The target was a chitin-binding type-4 domain-containing protein from Scleractinia.

Target sequence: MIAEWKALCFIAILFAVTGQSVNSQASDCSNNWQKANTAPVCFGARDTQFGSFYLPSGGGLVGIKLVHRYGYVSCAVGHPQHWSFWGCGQHSSLSQEVNVVITTSDNKIILPPGQLMKKNRAGKWVRVPGYHSASKEIVLTTFSDPYPVLAGQQLRLWYGEDLQGHTEADNGGRVCCDVYAQFQT

Starting minibinder sequence: QLLANMSLEQLLAMQQAAEQRIIDEIRARAPSASAQQRRDDREALRDQRQLIELVRRALERQRRQQ

Predicted starting complex, target first:
Amino acid sequence: MIAEWKALCFIAILFAVTGQSVNSQASDCSNNWQKANTAPVCFGARDTQFGSFYLPSGGGLVGIKLVHRYGYVSCAVGHPQHWSFWGCGQHSSLSQEVNVVITTSDNKIILPPGQLMKKNRAGKWVRVPGYHSASKEIVLTTFSDPYPVLAGQQLRLWYGEDLQGHTEADNGGRVCCDVYAQFQT
Amino acid sequence: QLLANMSLEQLLAMQQAAEQRIIDEIRARAPSASAQQRRDDREALRDQRQLIELVRRALERQRRQQ
Repeated sequence: MIAEWKALCFIAILFAVTGQSVNSQASDCSNNWQKANTAPVCFGARDTQFGSFYLPSGGGLVGIKLVHRYGYVSCAVGHPQHWSFWGCGQHSSLSQEVNVVITTSDNKIILPPGQLMKKNRAGKWVRVPGYHSASKEIVLTTFSDPYPVLAGQQLRLWYGEDLQGHTEADNGGRVCCDVYAQFQT
Repeated sequence: QLLANMSLEQLLAMQQAAEQRIIDEIRARAPSASAQQRRDDREALRDQRQLIELVRRALERQRRQQ
């Protein structure tokens, strides 16, 4: 159970247990992700099937973490290998891409950053370093540009082609996940 | 990435296990599930079963061609 992110939190917690003074790092690591859902947040690959969640805090939003629970989505439902959690599996032109976006309640995209979507205009496809469409979790970050939000603000989780309303004719499926938010300290 | 290396038989087994996870989640939430959550769960289970059938049919086609 040692991923680089989990290893950093684990190391900080271990230092706290051993009495070493790394309390500020351990405290920030353990409090960096705040859960934004009680019931699973679900989205579908077509027919305007976004999932709603509500931010537990306000301030500068720096990231959203999605943790898969169940279900599969596809941009090509007739192909068994094109089903995945966040994209289109082994689709020949999309095998390294994911298709999840976070919007405001009026469908303004706030994650991923627009720079990551530049080559897949029709469906908001993006490469997220360190993740793929079958990853157990995926982290979307604002990088150096925190997005201002209010506590209790509704955000929407979308399959990008469903938000776009373009090229979704062969889309299908539904994924349900847990959502976590990270804020600028 | 794991999906790229799976045979259709392995994919079928994986998707059948995924169906069981949905069933277990539905059962665990049943006492307190909202109407919307129950609808989402039914839709997810239906979609998962359709995916299983898709894989099963693809496997049948593969076996007939061999």

All structures and binding outcomes described here were computational predictions, and none was measured.

The first mutant carried M14F, in the binder's first helix, where Met14 only grazed the target's Tyr72. The substitution was predicted to diminish binding sharply, so the starting design remained the running best. The mutant could not be placed reliably on the target. A rigid ring may have fitted poorly where a flexible chain had been, although the faint original contact offered little explanation.

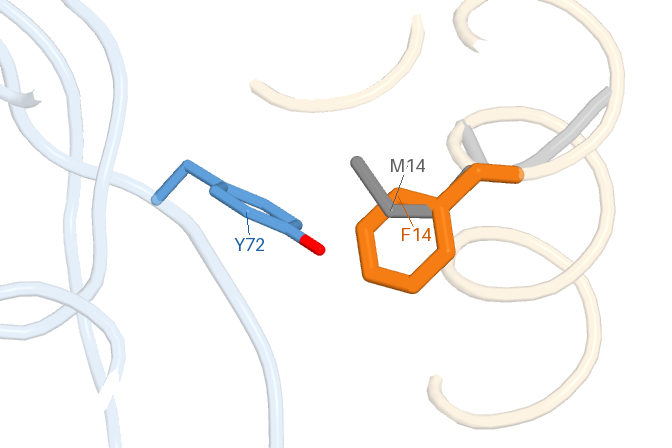
M14F beside target Tyr72, with the mutant laid onto the earlier pose; the old side chain is gray, the new one orange and target residues blue. Dashes in these pictures mark polar contacts in a single prediction; some don't hold up in repeat predictions, and the text doesn't count them.

A4S added a hydroxyl group to Ala4, which lay in the binder's N-terminal loop and rested against the target's Gln90. The modelled interface deteriorated markedly, and alanine was retained. Ser4 still leaned on Gln90, so the contacts did not account for the loss.

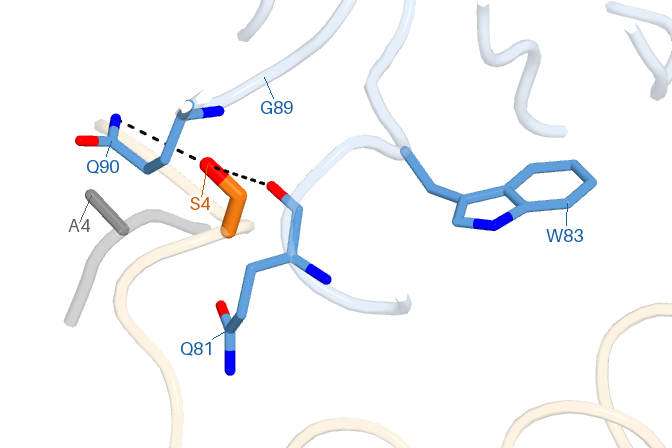
A4S with target Gln81, Trp83, Gly89 and Gln90, the old binder laid onto the new pose.

Near the start of the first helix, L8F replaced a leucine that brushed Pro80 and Gln81 in a target loop. This was predicted to be highly damaging relative to the starting design. No dependable binding arrangement emerged for the mutant. The broader aromatic side chain might have crowded the loop, but that remained a guess.

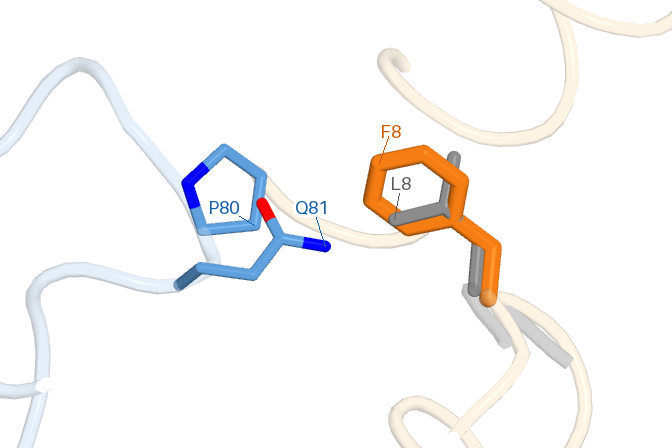
L8F near target Pro80 and Gln81, with the mutant superimposed on the earlier pose.

L51F made the same exchange in the binder's second helix, where Leu51 nestled against the target's Tyr72 and Trp83. The prediction was strongly deleterious, and the running best did not change. The mutant's position on the target was uncertain. Aromatic neighbours can make phenylalanine look attractive, but rings need room and a suitable angle to stack, and this space probably matched leucine's shape better.

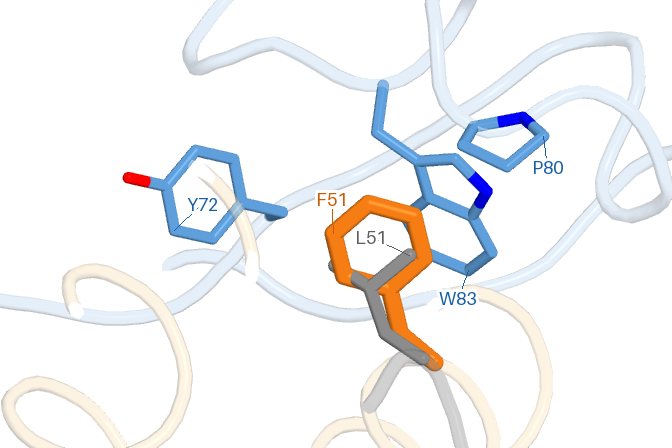
L51F among target Tyr72, Pro80 and Trp83.

E43G removed the side chain of Glu43, a second-helix residue in marginal contact with the target's Arg174. The substitution was predicted to boost binding, and this mutant became the running best. Gly43 itself still only skimmed Arg174, but the binder's Arg39 gained a backbone hydrogen bond to that residue, while the binder's Arg46 came near its like charge. Glycine usually destabilizes a helix, and an acid near an arginine usually looks useful. Here, removing bulk may have mattered more, by letting the helix settle closer to the target.

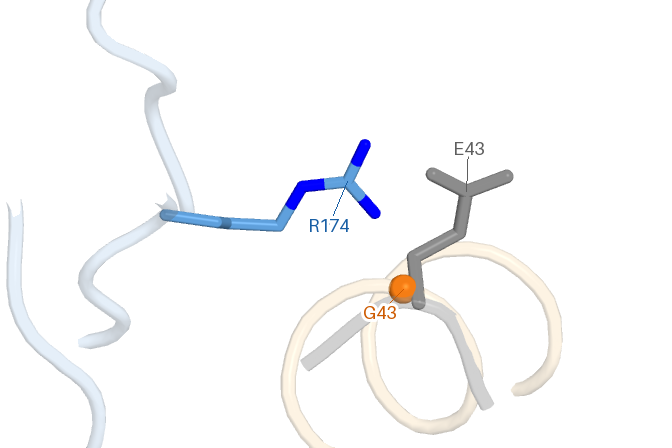
E43G next to target Arg174.

With Gly43 in place, I22W enlarged a first-helix isoleucine that lay against the target's Tyr70. The modelled interface deteriorated severely, and the substitution was dropped. There was no trustworthy pose from which to read new contacts. Tryptophan was plausibly too large for a spot where several binder side chains already surrounded Tyr70.

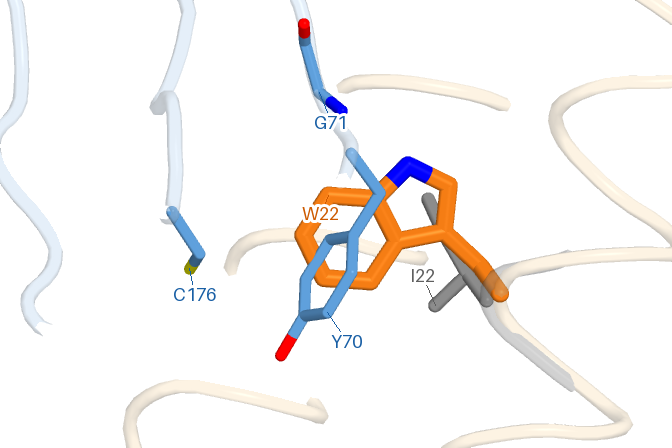
I22W with target Tyr70, Gly71 and Cys176, the mutant overlaid on the earlier pose.

Farther along that helix, R29F replaced an arginine that touched the target's Pro40, hydrogen-bonded to Tyr70 and sat near the similarly charged Arg69. The exchange was predicted to be harmful, so Arg29 stayed. Phe29 rested on Arg69, but the Pro40 contact and the hydrogen bond disappeared, as did the contact between binder Gln37 and target Ala39. Relief from charge repulsion apparently did not repay those losses.

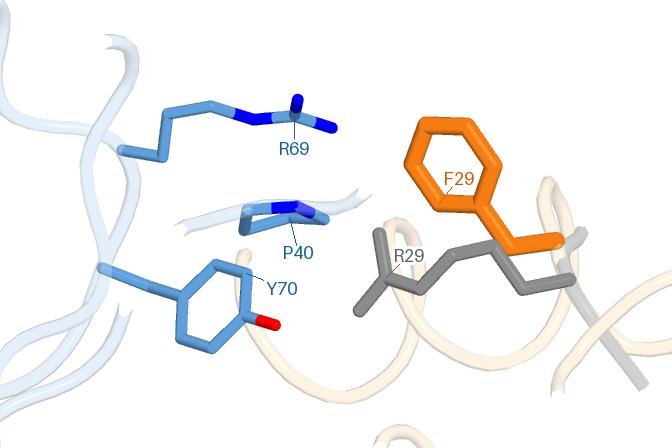
R29F alongside target Pro40, Arg69 and Tyr70.

G43R put a long, positive side chain on the binder's new glycine, which lay just within reach of the target's Arg174. Binding was predicted to diminish greatly, and glycine was kept. The binder adopted a different pose, in which Arg43 pressed against the target's Asp47 and hydrogen-bonded to the backbone of that residue and Thr48. Bulk and positive charge beside Arg174 probably disfavored the earlier arrangement. New hydrogen bonds were thus no guarantee of a better design.

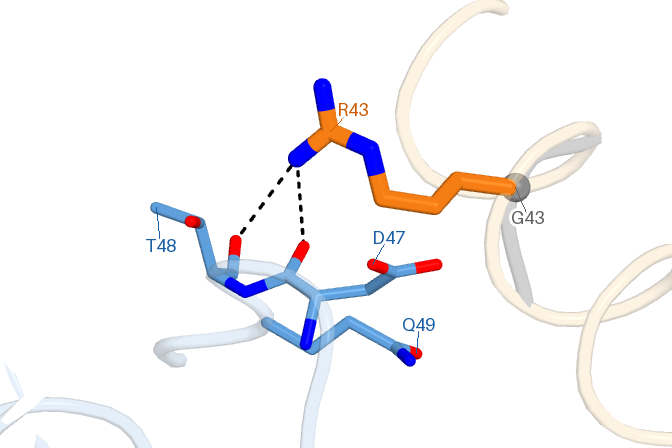
G43R with target Asp47, Thr48 and Gln49, the old binder superimposed on the new pose.

R46A shortened the second-helix arginine whose positive charge lay near the target's Arg174. This was predicted to be neutral, and the running best kept Arg46. Ala46 had no consistent contact with the target, while the binder's Asp47 gained a hydrogen bond to the backbone of Arg174. The neighbouring charges seemed to have cost little, perhaps because flexible arginines can turn toward water.

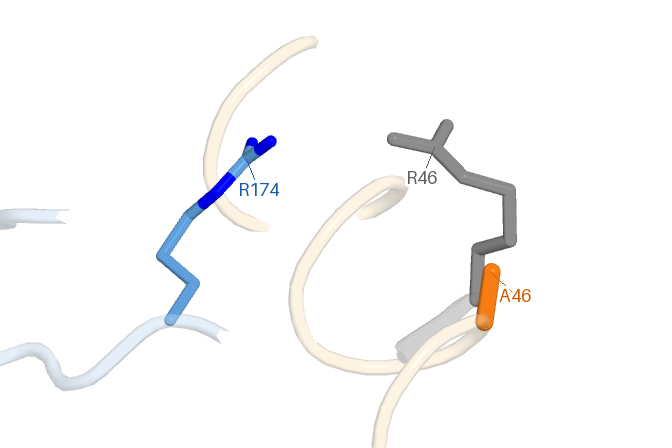
R46A near target Arg174.

M14I returned to the first-helix methionine at the fringe of the target's Tyr72, this time with a branched aliphatic side chain. It was predicted to be very harmful and was not carried forward. As with phenylalanine, no convincing bound arrangement was found. Both replacements were hydrophobic, which suggested that methionine's slender, flexible shape mattered, though its slight contact left the reason unclear.

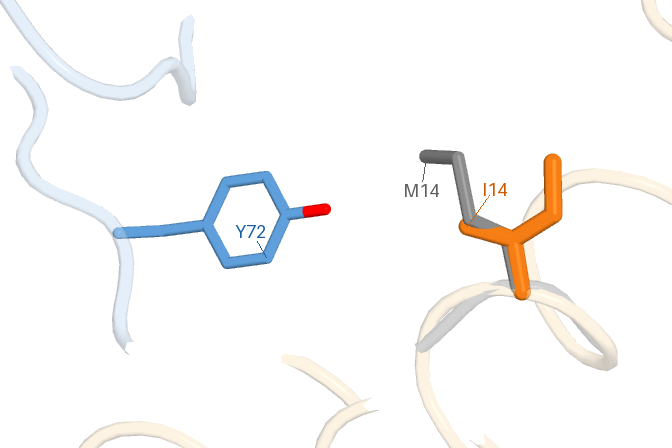
M14I beside target Tyr72, with the mutant placed on the earlier pose.

In the second helix, D41G removed an aspartate that hydrogen-bonded to the target's Tyr70. Compared with the running best, the modelled interface deteriorated steeply. The mutant had no well-defined position on the target. Unlike the glycine at position 43, this one took away a side chain with a specific polar partner, and it may also have loosened the helix.

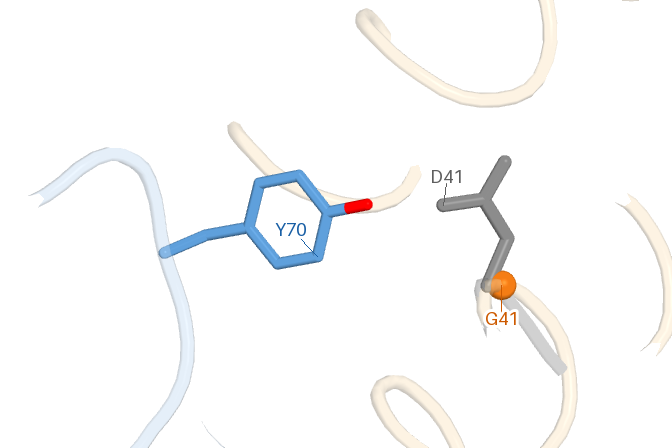
D41G and target Tyr70, with the mutant laid over the earlier pose.

L51M offered a flexible side chain of similar size in place of the binder leucine that met the target's Tyr72 and Trp83. The substitution was predicted to be severely damaging, and Leu51 was retained. Again the complex could not be modelled with confidence. Taken with L51F, this implied that the aromatic patch favored leucine's compact, branched shape over hydrophobicity in general.

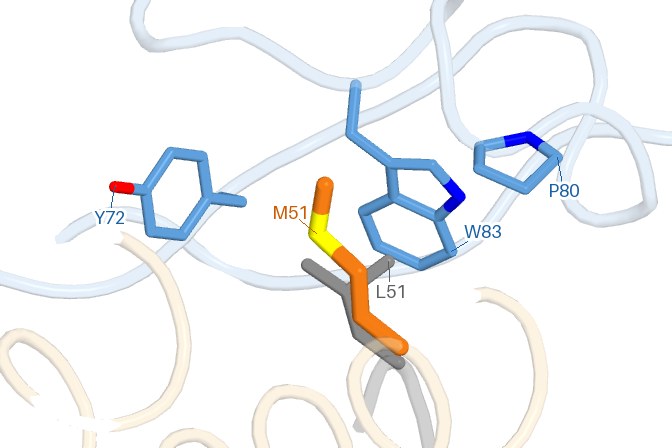
L51M among target Tyr72, Pro80 and Trp83.

One helical turn away, L54S introduced a small polar residue where the binder's Leu54 covered Gly78 and Pro80 of the target. It was predicted to diminish binding substantially, leaving the running best unchanged. No reliable pose was obtained. Serine was probably too short and too polar to replace leucine against the proline ring and the adjoining loop backbone.

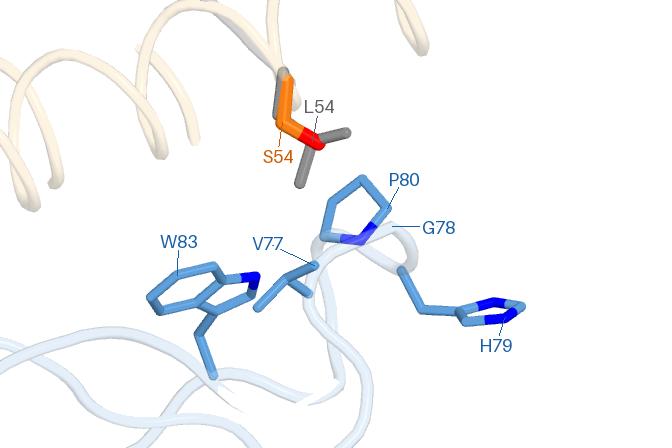
L54S with target Val77, Gly78, His79, Pro80 and Trp83, the mutant overlaid on the earlier pose.

G43Y placed an uncharged aromatic ring at the binder glycine that lightly touched the target's Arg174. The modelled interface deteriorated, so Gly43 stayed. Tyr43 found no lasting partner, and other binder residues lost theirs: Arg39 its backbone hydrogen bond to Arg174, Asp40 its contact with Cys42, and Asp47 its contact with Gly173. Glutamate, arginine and tyrosine had all fared worse than glycine, suggesting that a large side chain here hindered close approach whatever its charge.

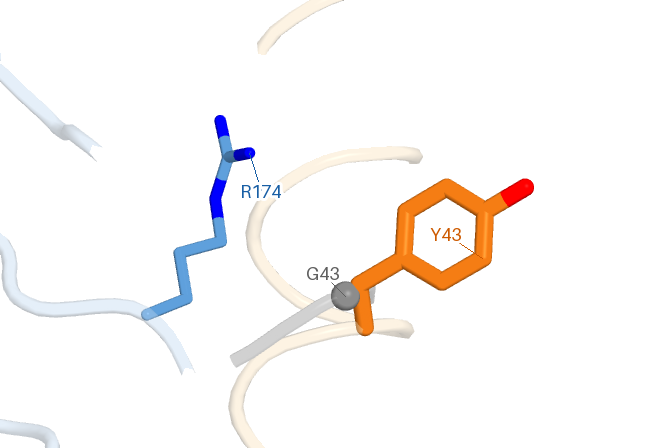
G43Y next to target Arg174.

D40F exchanged an acid for an aromatic residue in the second helix, where Asp40 touched the target's Cys42 and made a backbone hydrogen bond to Arg174. This was predicted to be highly beneficial, and the mutant carrying both E43G and D40F became the running best. Phe40 lay across Cys42, Phe43, Arg174 and Cys176 on the target's strands. Elsewhere, binder Arg21 gained a hydrogen bond to the backbone of Arg69 and approached the like-charged Lys136, while binder Gln37 traded its Ala39 contact for a hydrogen bond to Tyr70. The binder's Arg39 lost its bond to Arg174, and its Ala44 no longer met Tyr70. The ring likely buried a largely nonpolar surface that aspartate had covered poorly, and the rearranged hydrogen bonds may have contributed.

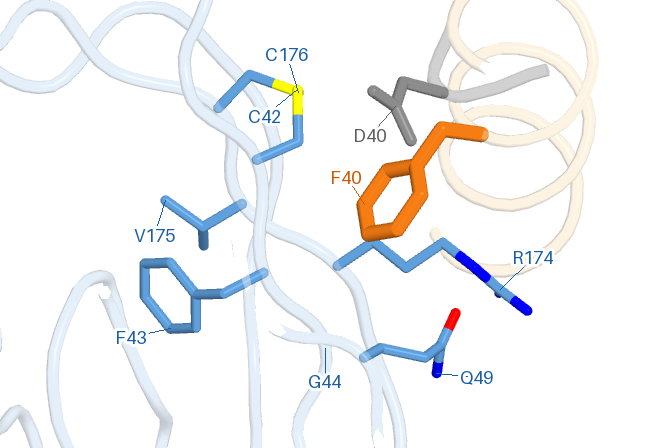
D40F with surrounding target residues, including Cys42, Phe43, Arg174 and Cys176.

On this background, A13E added a negative charge at a first-helix alanine that had no persistent contact with the target. It was predicted to be tolerated but brought no clear gain, and it was not kept. Glu13 likewise found no partner, although binder Arg21 no longer sat near target Lys136. The position probably faced solvent, where glutamate is easily accommodated.

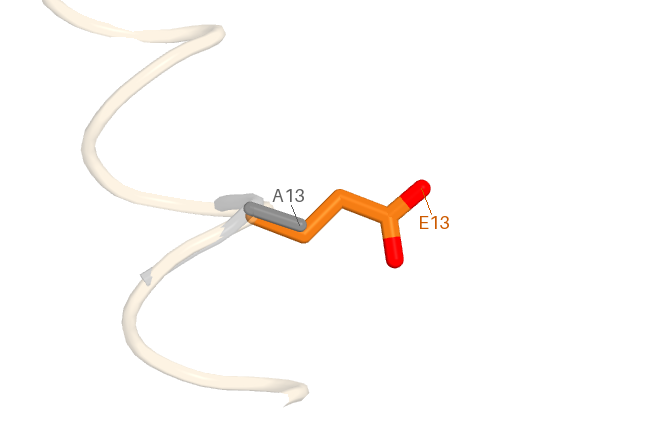
A13E on the binder, with no target residue close enough to be drawn.

D41P put proline in place of the second-helix aspartate that hydrogen-bonded to the target's Tyr70. The substitution was predicted to be strongly deleterious and was discarded. Pro41 made only glancing contact with Tyr70, and binder Arg29 drew away from target Pro40 and Arg69. New contacts from binder Leu3, Ala44 and Leu51 to target Gln81, Tyr70 and Pro80, respectively, did not compensate. Proline and glycine both removed the hydrogen bond and both tend to disturb helices, so either effect could have explained the results at this position.

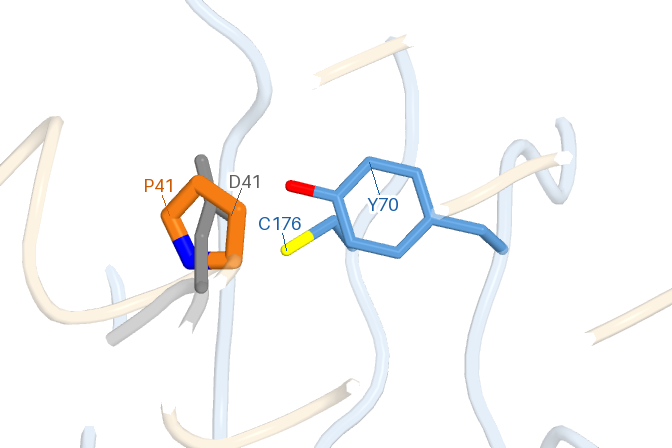
D41P near target Tyr70 and Cys176.

The best design overall carried E43G and D40F. Its modelled interface was greatly improved over that of the starting design and was predicted with confidence.

Final sequence: QLLANMSLEQLLAMQQAAEQRIIDEIRARAPSASAQQRRFDRGALRDQRQLIELVRRALERQRRQQ

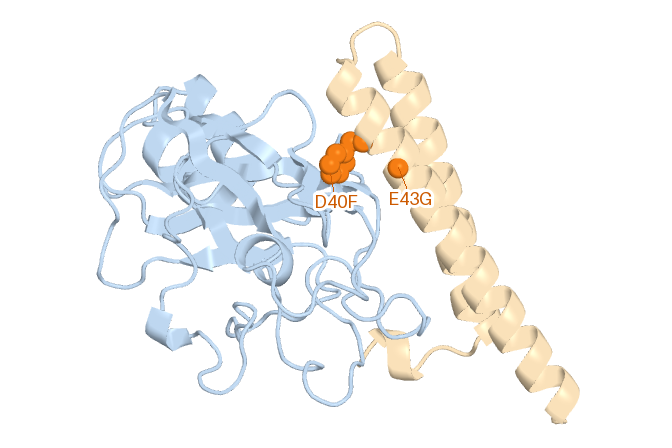
The whole final complex, with the target pale blue, the binder pale orange and the side chains that differ from the start as orange spheres.

Taken together, the predictions favored a binder with an aromatic side chain at position 40, covering the target's Cys42, Phe43, Arg174 and Cys176, and with glycine at position 43. In the final model, Gly43 made a backbone hydrogen bond to Arg174, which also touched binder Ala44 and formed a salt bridge with binder Asp47. Around the target's Tyr70, the predictions favored a compact hydrophobic residue, Ile22, together with the hydrogen-bonding Arg29 and Asp41. The binder's Arg21, Gln37 and Glu25 also met Tyr70, with Glu25 forming a salt bridge to target Arg69, although these were never substituted. Against the target's Tyr72, Trp83 and the loop from Gly78 to Pro80, leucine was preferred at binder positions 51 and 54.

The changes to avoid, according to the predictions, were large side chains at binder position 43, tryptophan at 22, phenylalanine at 29, helix breakers at 41, phenylalanine or methionine at 51, and a small polar residue at 54. The binder's Ala4, Leu8 and Met14 were also better left in place despite their modest contacts, whereas positions 13 and 46 accepted the changes in charge that were tried with little predicted effect on binding.